# Tuning a nanobody against a Micrococcales regulator

The surface this nanobody covers is a patch of short helices and adjoining loops, where alanines and leucines lie beside charged side chains and exposed backbone. It belongs to a predicted transcriptional regulator from Micrococcales, possibly one domain of the protein.

Target: MSSEAAPHRVVCRLDELLADRGLTLVQLAAATRVTVANLSVLKNDRARAVRFSTLTAVCDALGCQPGDLLVVVPEPRV

Starting nanobody: QVQLQESGGGLVQAGGSLRLSCAASGSISSIRVATWYRQAPGKQREWVATMIDDDNKLYASSVEGRFTLSRDNAKNTVYLQMNSLKPEDTAVYYCNLKDRYREYWGQGTQVTVSS

In silico complex, binder last:
Amino acid sequence: MSSEAAPHRVVCRLDELLADRGLTLVQLAAATRVTVANLSVLKNDRARAVRFSTLTAVCDALGCQPGDLLVVVPEPRV
Amino acid sequence: QVQLQESGGGLVQAGGSLRLSCAASGSISSIRVATWYRQAPGKQREWVATMIDDDNKLYASSVEGRFTLSRDNAKNTVYLQMNSLKPEDTAVYYCNLKDRYREYWGQGTQVTVSS
């Protein structure tokens, strides 16, 4: 496993968007010309960053906006 | 000022076909991305299909194999050919076009598929 990234509360909803549309990661990779590996890192919340070109391609293909794909979740309460 | 007009909707029996058109009026630069959405009564709008270019199209699994995107750049028009229609396809269909700088929406066209 990669080393731990700096703390953040950004969660990627790519799994949900793909499931809602009945699409696979491979289909999205083909349509966006983004590698399956890069999409997998994003899908599994392991990305430390995402290029704006990747955001554009994914959002155009899925018909969504960056805020549909990436969300900041609230801090947990104790 | 660019306006989009969807047309080609209507009432059709299950198993039938319709071709939706999305025509841009006014000056628009080259269409880069065309997307169709649909919204059934009481439901959230859902994505149907995206065309990035003539060889790069993506369809929702619910319509794959039945719906086909195409375009005529000379007319600034995008088409959605809908075959083997089902009652579940009943919705208002919306077209979205993006050029280099801007995004445009149509007002929607009703498609009703009777059983």
């Amino acid at each position: 496993m990669s080393s731990e990234a700096a703390p953040h509360r950004v969660v990627c909803r790519l799994d949900e968007l793909l499931a809602d549309r009945g699409l696979t990661l491979v289909q999205l990779a083909a349509a966006t010309r983004v590698t399956v590996a890069n999409l997998s890192v994003l899908k599994n919340d392991r990305a430390r960053a995402v290029r704006f070109s990747t955001l554009t391609a994914v959002c155009d293909a899925l018909g969504c906006q960056p805020g549909d794909l990436l969300v900041v979740v609230p801090e947990p309460r104790v | 000022q660019v306006q989009l007009q969807e047309s080609g909707g209507g009432l059709v029996q299950a198993g039938g076909s319709l071709r939706l058109s999305c025509a841009a009026s006014g000056s628009i630069s080259s269409i880069r991305v065309a997307t169709w959405y649909r919204q059934a009564p009481g439901k959230q709008r859902e994505w149907v299909a995206t065309m990035i270019d003539d060889d790069n199209k993506l369809y929702a699994s619910s319509v794959e194999g039945r719906f086909t995107l195409s375009r005529d750049n000379a007319k600034n028009t995008v088409y959605l050919q809908m075959n083997s229609l089902k009652p579940e396809d009943t919705a208002v269909y919306y077209c979205n076009l993006k050029d280099r700088y801007r995004e445009y929406w149509g007002q929607g066209t009703q498609v009703t598929v009777s059983s």

All structures and binding changes here are computed, not measured. Numbering runs sequentially along each chain, rather than by an antibody scheme. Substituted residues are always the binder's, and the partners they touch are the target's. Each mutant is built from and compared with the running best, initially the starting design.

## 1. Positions 35 and 58

What are valine in place of Thr35 and glutamine in place of Leu58 likely to do to binding? Thr35, in CDR1, grazes Asp60 and Gly63. Leu58, in CDR2, nestles among Leu23, Gln27, Ala31 and Ala61.

Result: They are predicted to diminish it greatly. The mutant cannot be placed reliably. Polar glutamine may suit that largely nonpolar patch poorly, though valine could share the blame.

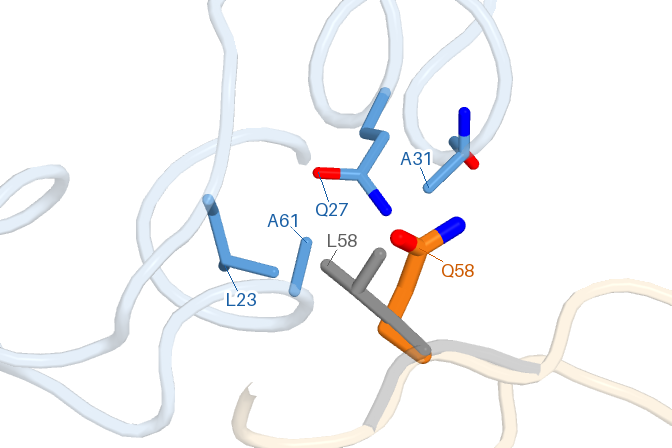
Glutamine at 58, overlaid on the earlier pose near Leu23, Gln27, Ala31 and Ala61, with the old side chain gray, the new orange and the target blue. Here and below, any dashes link polar atoms that lie close in one sampled model; some don't hold up in repeat predictions, and the text doesn't count them.

## 2. Positions 59 and 98

Tyr59, in CDR2, brushes Leu23, while Lys98, in CDR3, forms a salt bridge with Asp60. Do valine in place of Tyr59 and leucine in place of Lys98 make a weaker binder?

Result: Yes, far weaker by prediction, with no dependable pose. Leucine cannot pair with a carboxylate, a plausible cause.

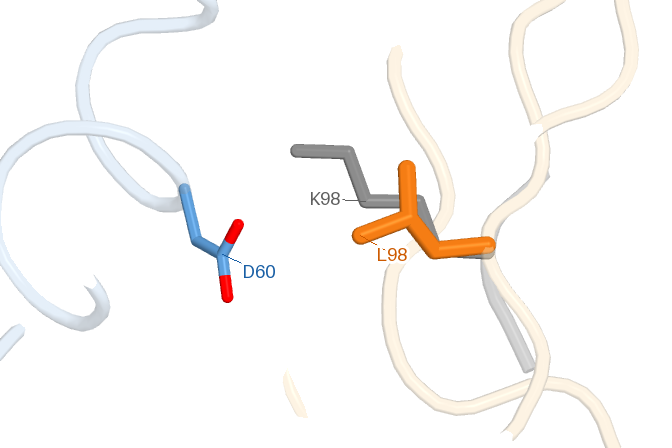
Leucine at 98, overlaid on the earlier pose beside target Asp60.

## 3. Positions 50 and 52

Suppose serine goes in place of Thr50 and methionine in place of Ile52. Both CDR2 residues rest against Ala61, and Thr50 hydrogen-bonds to its backbone. Would that be an upgrade?

Result: Yes, a predicted upgrade, and the new running best. Ser50 bonds to the backbones of Asp60 and Ala61, Met52 reaches Ala31 as well as Ala61, and the binder's Asn56 gains a bond to Ala30's backbone. Flexible methionine may cover the alanines better, but either substitution could be responsible.

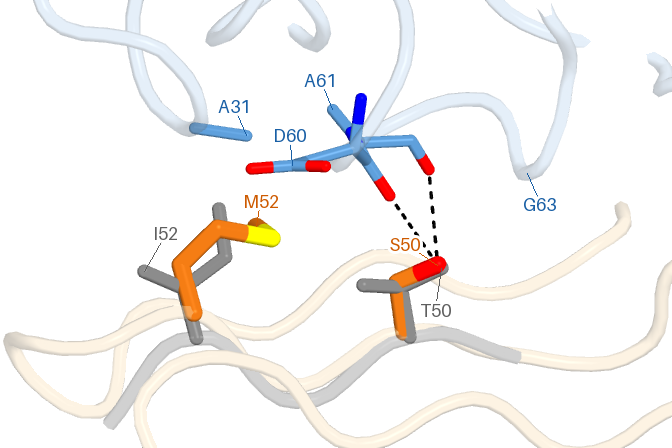
Serine at 50 and methionine at 52 with target Ala31, Asp60 and Ala61.

## 4. Positions 56 and 58

Asn56, in CDR2, bonds to Ala30's backbone and touches Ala31, which Leu58 also covers. What are glutamate in place of Asn56 and tryptophan in place of Leu58 likely to do?

Result: They are expected to cut binding sharply. No credible complex emerges. Glutamate lacks asparagine's side-chain donor, and tryptophan may overfill leucine's space.

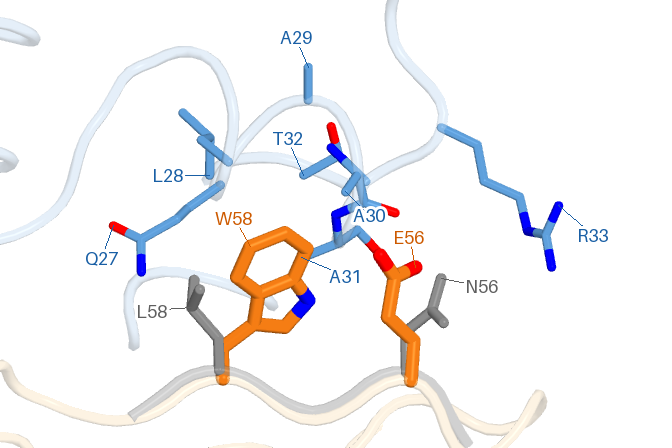
Glutamate at 56 and tryptophan at 58, overlaid on the earlier pose along target Gln27 to Arg33.

## 5. Positions 50 and 56

Ser50 bonds to the backbones of Asp60 and Ala61, and Asn56 to that of Ala30. Do threonine in place of Ser50 and isoleucine in place of Asn56 weaken the binder?

Result: Not weaker; predicted stronger, in fact, and this becomes the running best. The bonds to Asp60 and Ala30 disappear, while Thr50 holds Ala61 and Ile56 lies against Ala31. Nonpolar contact may outweigh exposed hydrogen bonds, which compete with water.

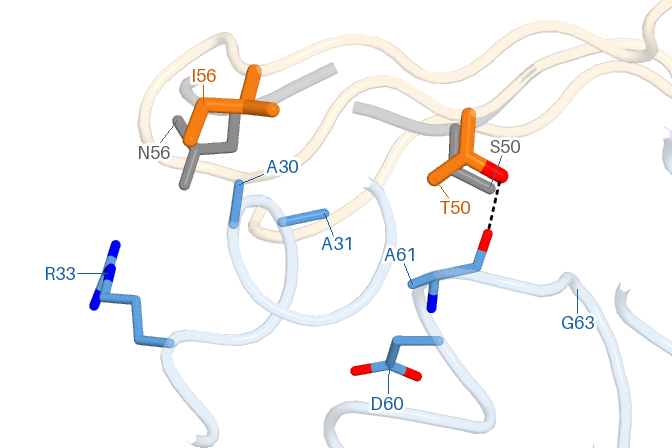
Threonine at 50 and isoleucine at 56 with target Ala30, Ala31, Asp60 and Ala61.

## 6. Positions 54 and 98

In the running best, Asp54 of CDR2 forms a salt bridge with Arg33, as Lys98 does with Asp60. Would tyrosine in place of both Asp54 and Lys98 be an upgrade?

Result: No, a steep predicted downgrade, with the pose left uncertain. Both charge pairings become impossible, and Lys98's loss is shared with mutant 2.

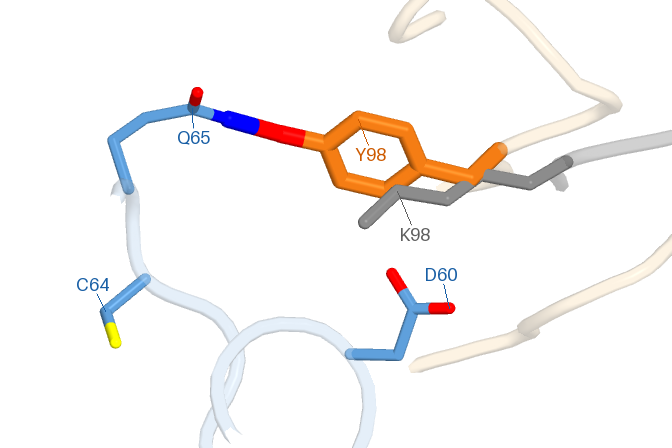
Tyrosine at 98 near target Asp60, Cys64 and Gln65.

## 7. Positions 33 and 58

What are alanine in place of Val33 and glycine in place of Leu58 likely to do? Val33, in CDR1, leans on Asp60, and Leu58 fills the patch between Leu23 and Ala61.

Result: They are predicted to reduce binding severely. The model finds no convincing placement. Both side chains shrink, probably leaving gaps.

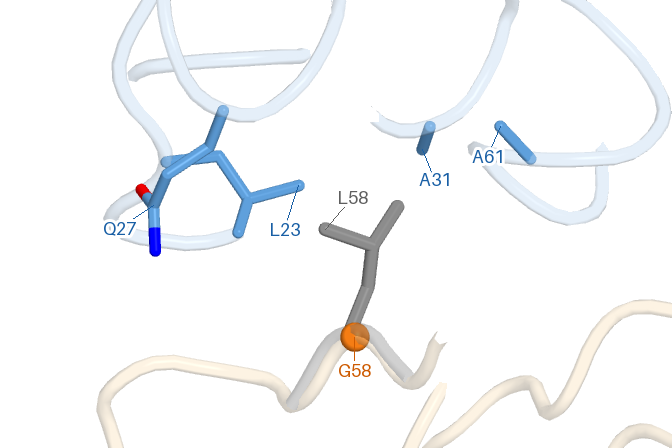
Glycine at 58, overlaid on the earlier pose near target Leu23, Gln27, Ala31 and Ala61.

## 8. Positions 33 and 50

Val33 touches Asp60, and Thr50 bonds to Ala61's backbone. Do arginine in place of Val33 and tyrosine in place of Thr50 make a weaker binder?

Result: Yes, much weaker in the model, which settles on no pose. Arginine could in principle pair with Asp60, but both newcomers may be too large here.

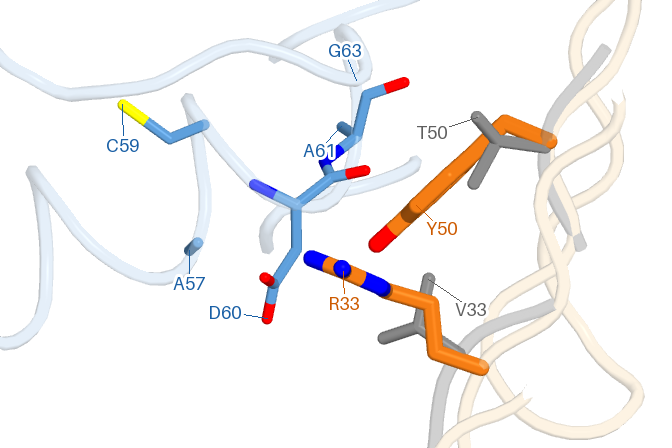
Arginine at 33 and tyrosine at 50, overlaid on the earlier pose near target Asp60 and Ala61.

## 9. Positions 54 and 58

Suppose tyrosine goes in place of Asp54, Arg33's partner, and phenylalanine in place of Leu58, which covers Leu23 and nearby alanines. Is that an upgrade?

Result: No, a large computed downgrade, without a trustworthy pose. Phenylalanine is nonpolar too, so its flat ring may be the wrong shape, though tyrosine could contribute.

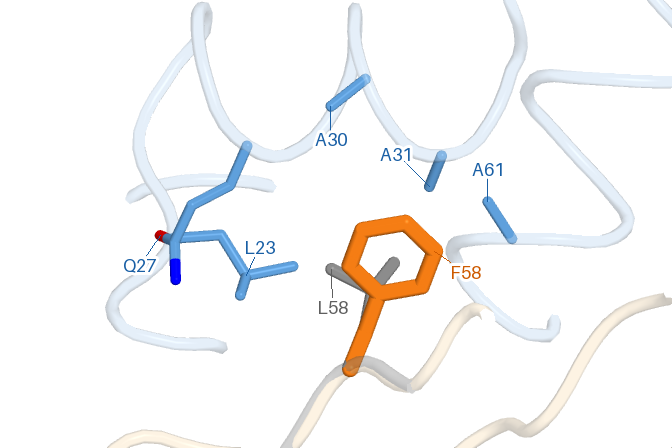
Phenylalanine at 58, overlaid on the earlier pose near target Leu23, Gln27, Ala31 and Ala61.

## 10. Positions 50 and 56

Thr50 sits against Ala61 and Ile56 against Ala31. What are tryptophan in place of Thr50 and glycine in place of Ile56 likely to do?

Result: They are expected to diminish binding greatly. The complex is left undefined. Tryptophan probably crowds the target's backbone, while glycine offers Ala31 no side chain.

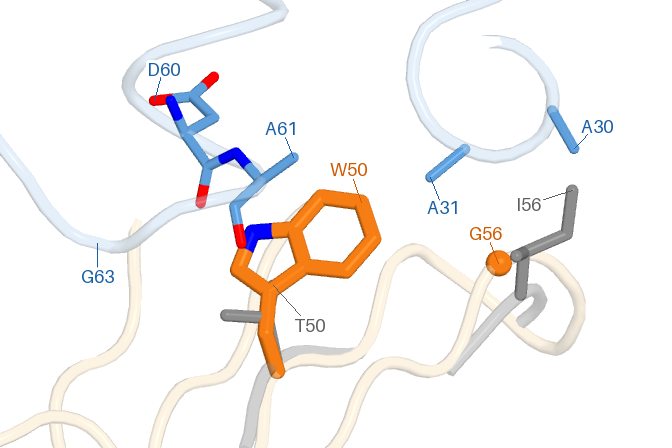
Tryptophan at 50 and glycine at 56, overlaid on the earlier pose near target Ala31 and Ala61.

## 11. Positions 33 and 54

Val33 rests against Asp60, and Asp54 pairs with Arg33. Is the binder weaker with lysine in place of Val33 and leucine in place of Asp54?

Result: Yes, predicted to be far weaker, with no reliable placement. Long, charged lysine may not fit valine's spot, but leucine's effect cannot be separated out.

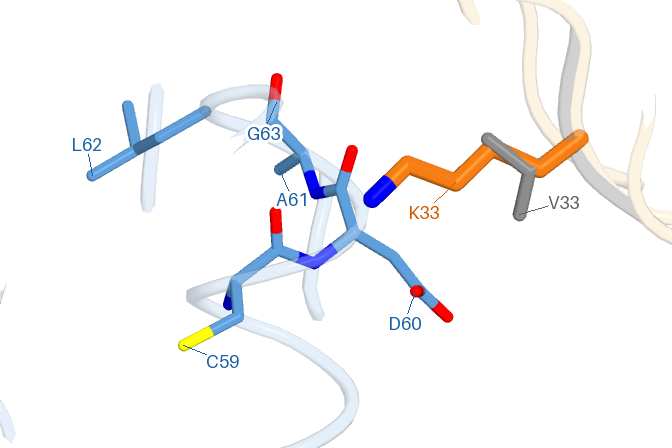
Lysine at 33, overlaid on the earlier pose along target Cys59 to Gly63.

## 12. Positions 54 and 100

Asp54 has its salt bridge with Arg33, while Arg100, in CDR3, makes no lasting target contact. Would serine in place of both Asp54 and Arg100 be an upgrade?

Result: Yes, a modelled upgrade, carried forward as the running best. Ser54 only skims Arg33, and Ser100 stays clear of the target. The contacts do not explain the gain, but that salt bridge appears dispensable.

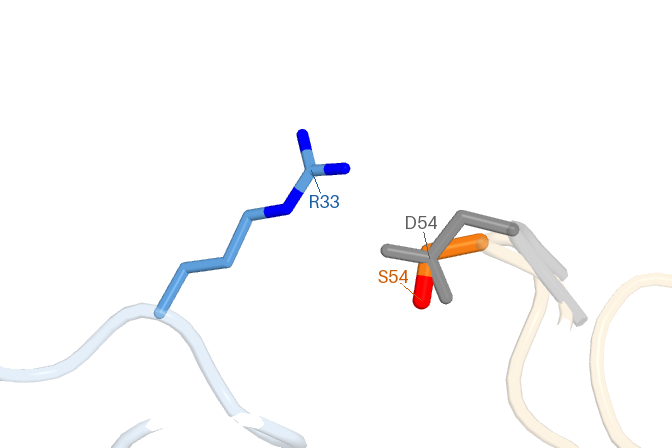
Serine at 54 beside target Arg33.

## 13. Positions 33 and 50

What are asparagine in place of Val33 and tyrosine in place of Thr50 likely to do? The old residues meet Asp60 and Ala61, respectively.

Result: They are predicted to weaken binding drastically, leaving the pose in doubt. Tyr50 also appears in mutant 8, making its bulk a suspect, although both mutants lose Val33.

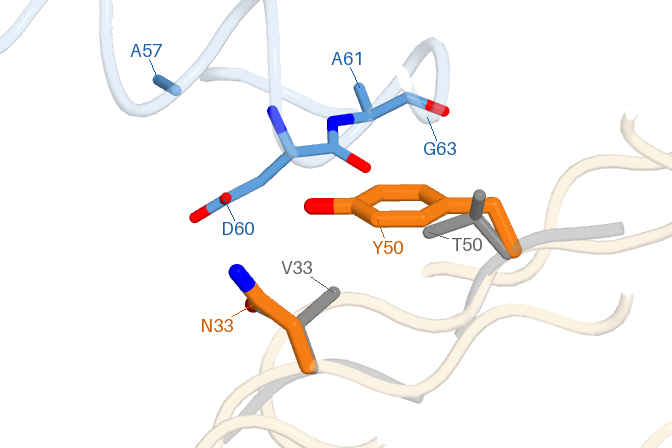
Asparagine at 33 and tyrosine at 50, overlaid on the earlier pose near target Asp60 and Ala61.

## 14. Positions 33 and 35

Val33 presses against Asp60, while Thr35 only grazes Asp60 and Gly63. Do isoleucine in place of Val33 and arginine in place of Thr35 weaken the binder?

Result: Yes, it is predicted to be weaker. Ile33 keeps its contact, and Arg35 touches Gly63 and gains a salt bridge and backbone hydrogen bond with Asp60. However, the binder's Trp47 loses Leu62, suggesting that the added bulk disturbs nearby packing.

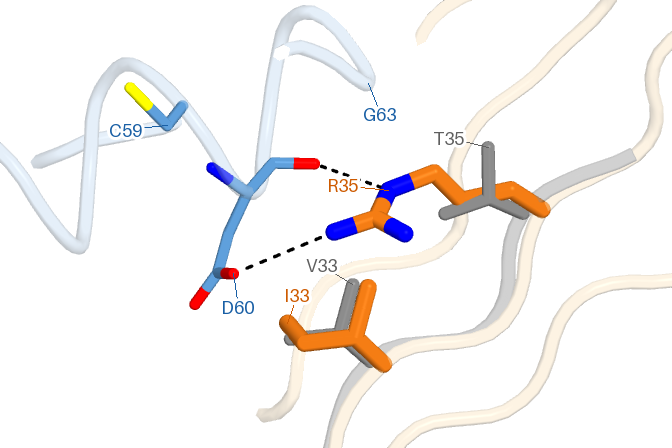
Isoleucine at 33 and arginine at 35 with target Cys59, Asp60 and Gly63.

## 15. Positions 54 and 56

Suppose tyrosine goes in place of Ser54, which skims Arg33, and asparagine in place of Ile56, which covers Ala31. Would that be an upgrade?

Result: No, a predicted downgrade. Tyr54 finds no steady partner, Asn56 still touches Ala31, and the binder's Met52 gains Ala57. Together with mutant 5, this hints that Ala31 prefers a nonpolar neighbor, though neither isolates position 56.

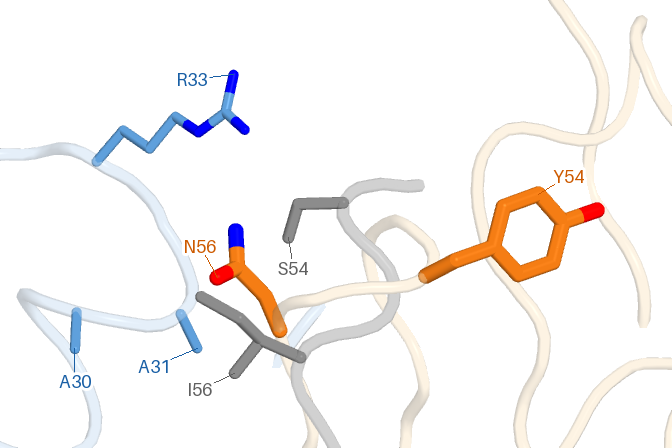
Tyrosine at 54 and asparagine at 56 with target Ala30, Ala31 and Arg33.

## 16. Positions 35 and 59

Thr35 lightly touches Asp60 and Gly63, and Tyr59 brushes Arg21 and Leu23. What are lysine in place of Thr35 and isoleucine in place of Tyr59 likely to do?

Result: They are predicted to lower binding steeply. No dependable pose is found. Such light contacts explain little, though lysine may lack room.

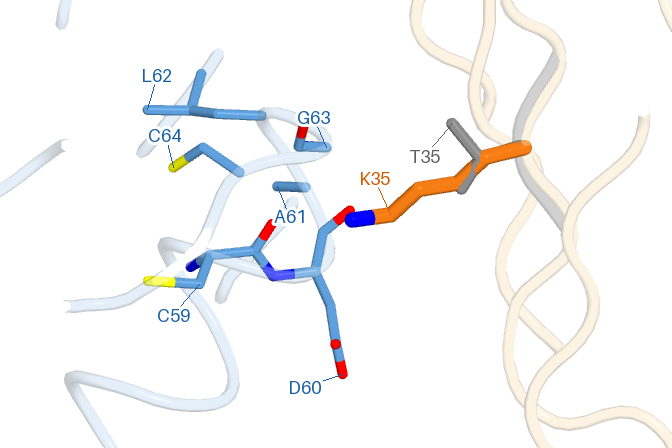
Lysine at 35, overlaid on the earlier pose along target Cys59 to Cys64.

## 17. Positions 35 and 56

Thr35 lies just within reach of Asp60 and Gly63, and Ile56 covers Ala31. Do aspartate in place of Thr35 and tyrosine in place of Ile56 make a weaker binder?

Result: Yes, far weaker by prediction. Tyr56 spans Ala30 and Ala31, and the binder's Arg32 pairs with Asp60. But the binder's Tyr37 loses its packing against Gly63, Trp47 loses Leu62, and Thr50 loses its bond to Ala61. Asp35 grazes the like-charged Asp60, so repulsion may shift the interface.

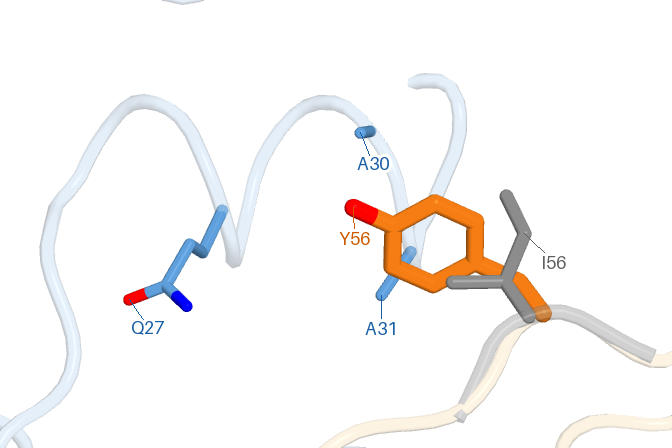
Tyrosine at 56 with target Gln27, Ala30 and Ala31.

## 18. Positions 50 and 58

Thr50 and Leu58 both touch Ala61, with Leu58 extending to Leu23, Gln27 and Ala31. Would glutamine in place of Thr50 and phenylalanine in place of Leu58 be an upgrade?

Result: No, a major predicted downgrade, with no credible placement. Both substitutions add bulk around Ala61, where room is probably scarce.

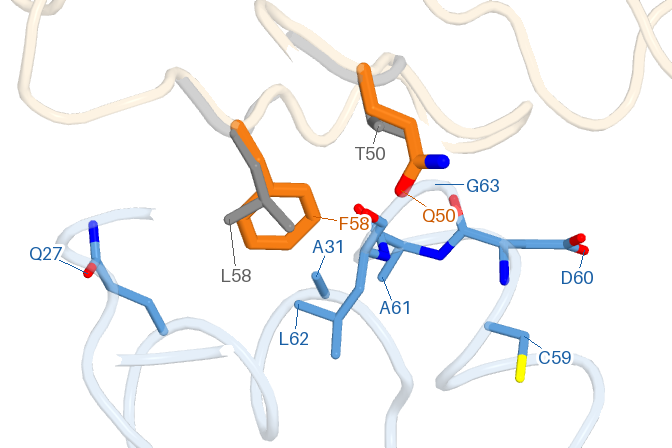
Glutamine at 50 and phenylalanine at 58, overlaid on the earlier pose near target Gln27, Ala31 and Ala61.

## 19. Positions 56 and 59

What are proline in place of Ile56 and tryptophan in place of Tyr59 likely to do? Ile56 lies against Ala31, and Tyr59 brushes Arg21 and Leu23.

Result: They are expected to diminish binding greatly. Pro56 meets Ala30 and Ala31, and Trp59 keeps the same faint contacts, but the binder's Met52 loses Ala31 and Asp60. Proline's rigid ring may reshape CDR2.

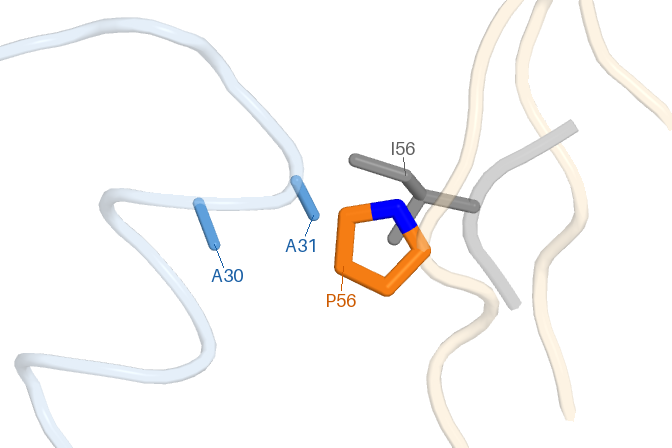
Proline at 56 with target Ala30 and Ala31.

## What this target wants

The overall best is mutant 12, which differs from the start by Met52, Ser54, Ile56 and Ser100. It is predicted to bind far better, with moderate confidence in its interface.

Final nanobody: QVQLQESGGGLVQAGGSLRLSCAASGSISSIRVATWYRQAPGKQREWVATMMDSDIKLYASSVEGRFTLSRDNAKNTVYLQMNSLKPEDTAVYYCNLKDSYREYWGQGTQVTVSS

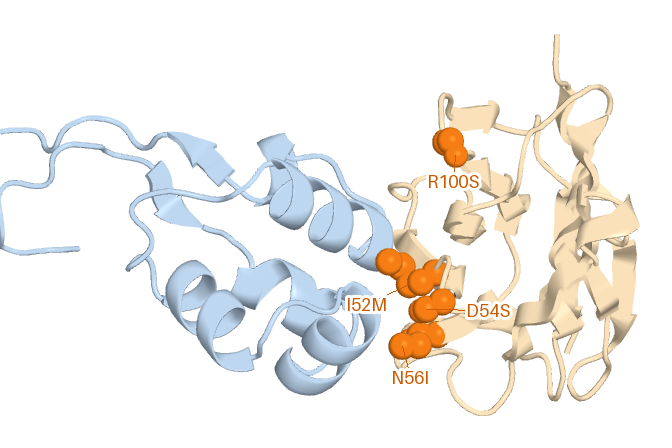
The final complex, with the target pale blue, the binder pale orange and the side chains changed from the start as orange spheres.

Substitutions come in pairs, so preferences at single positions are inferences. The predictions favor aliphatic or flexible nonpolar side chains over the target's Ala31 and Ala61, supplied by the binder's Met52, Ile56 and Leu58. Position 50 suits a small hydroxyl residue that bonds to Ala61's backbone. The target's Asp60 is best met by compact Val33 and positive Lys98, with Thr35 left small. Position 54 needs no charge.

The binder's framework, never varied here, also carries the interface: Tyr37 bonds to Gly63's backbone, Trp47 covers Arg21, Leu23 and Leu62, and Ser61 bonds backbone to backbone with Arg21.

The predictions argue against bulk at 50, charge at 33 or 35, proline or glycine at 56, and replacing Leu58, Tyr59 or Lys98. They favor preserving a close fit over adding salt bridges or hydrogen bonds that disturb it.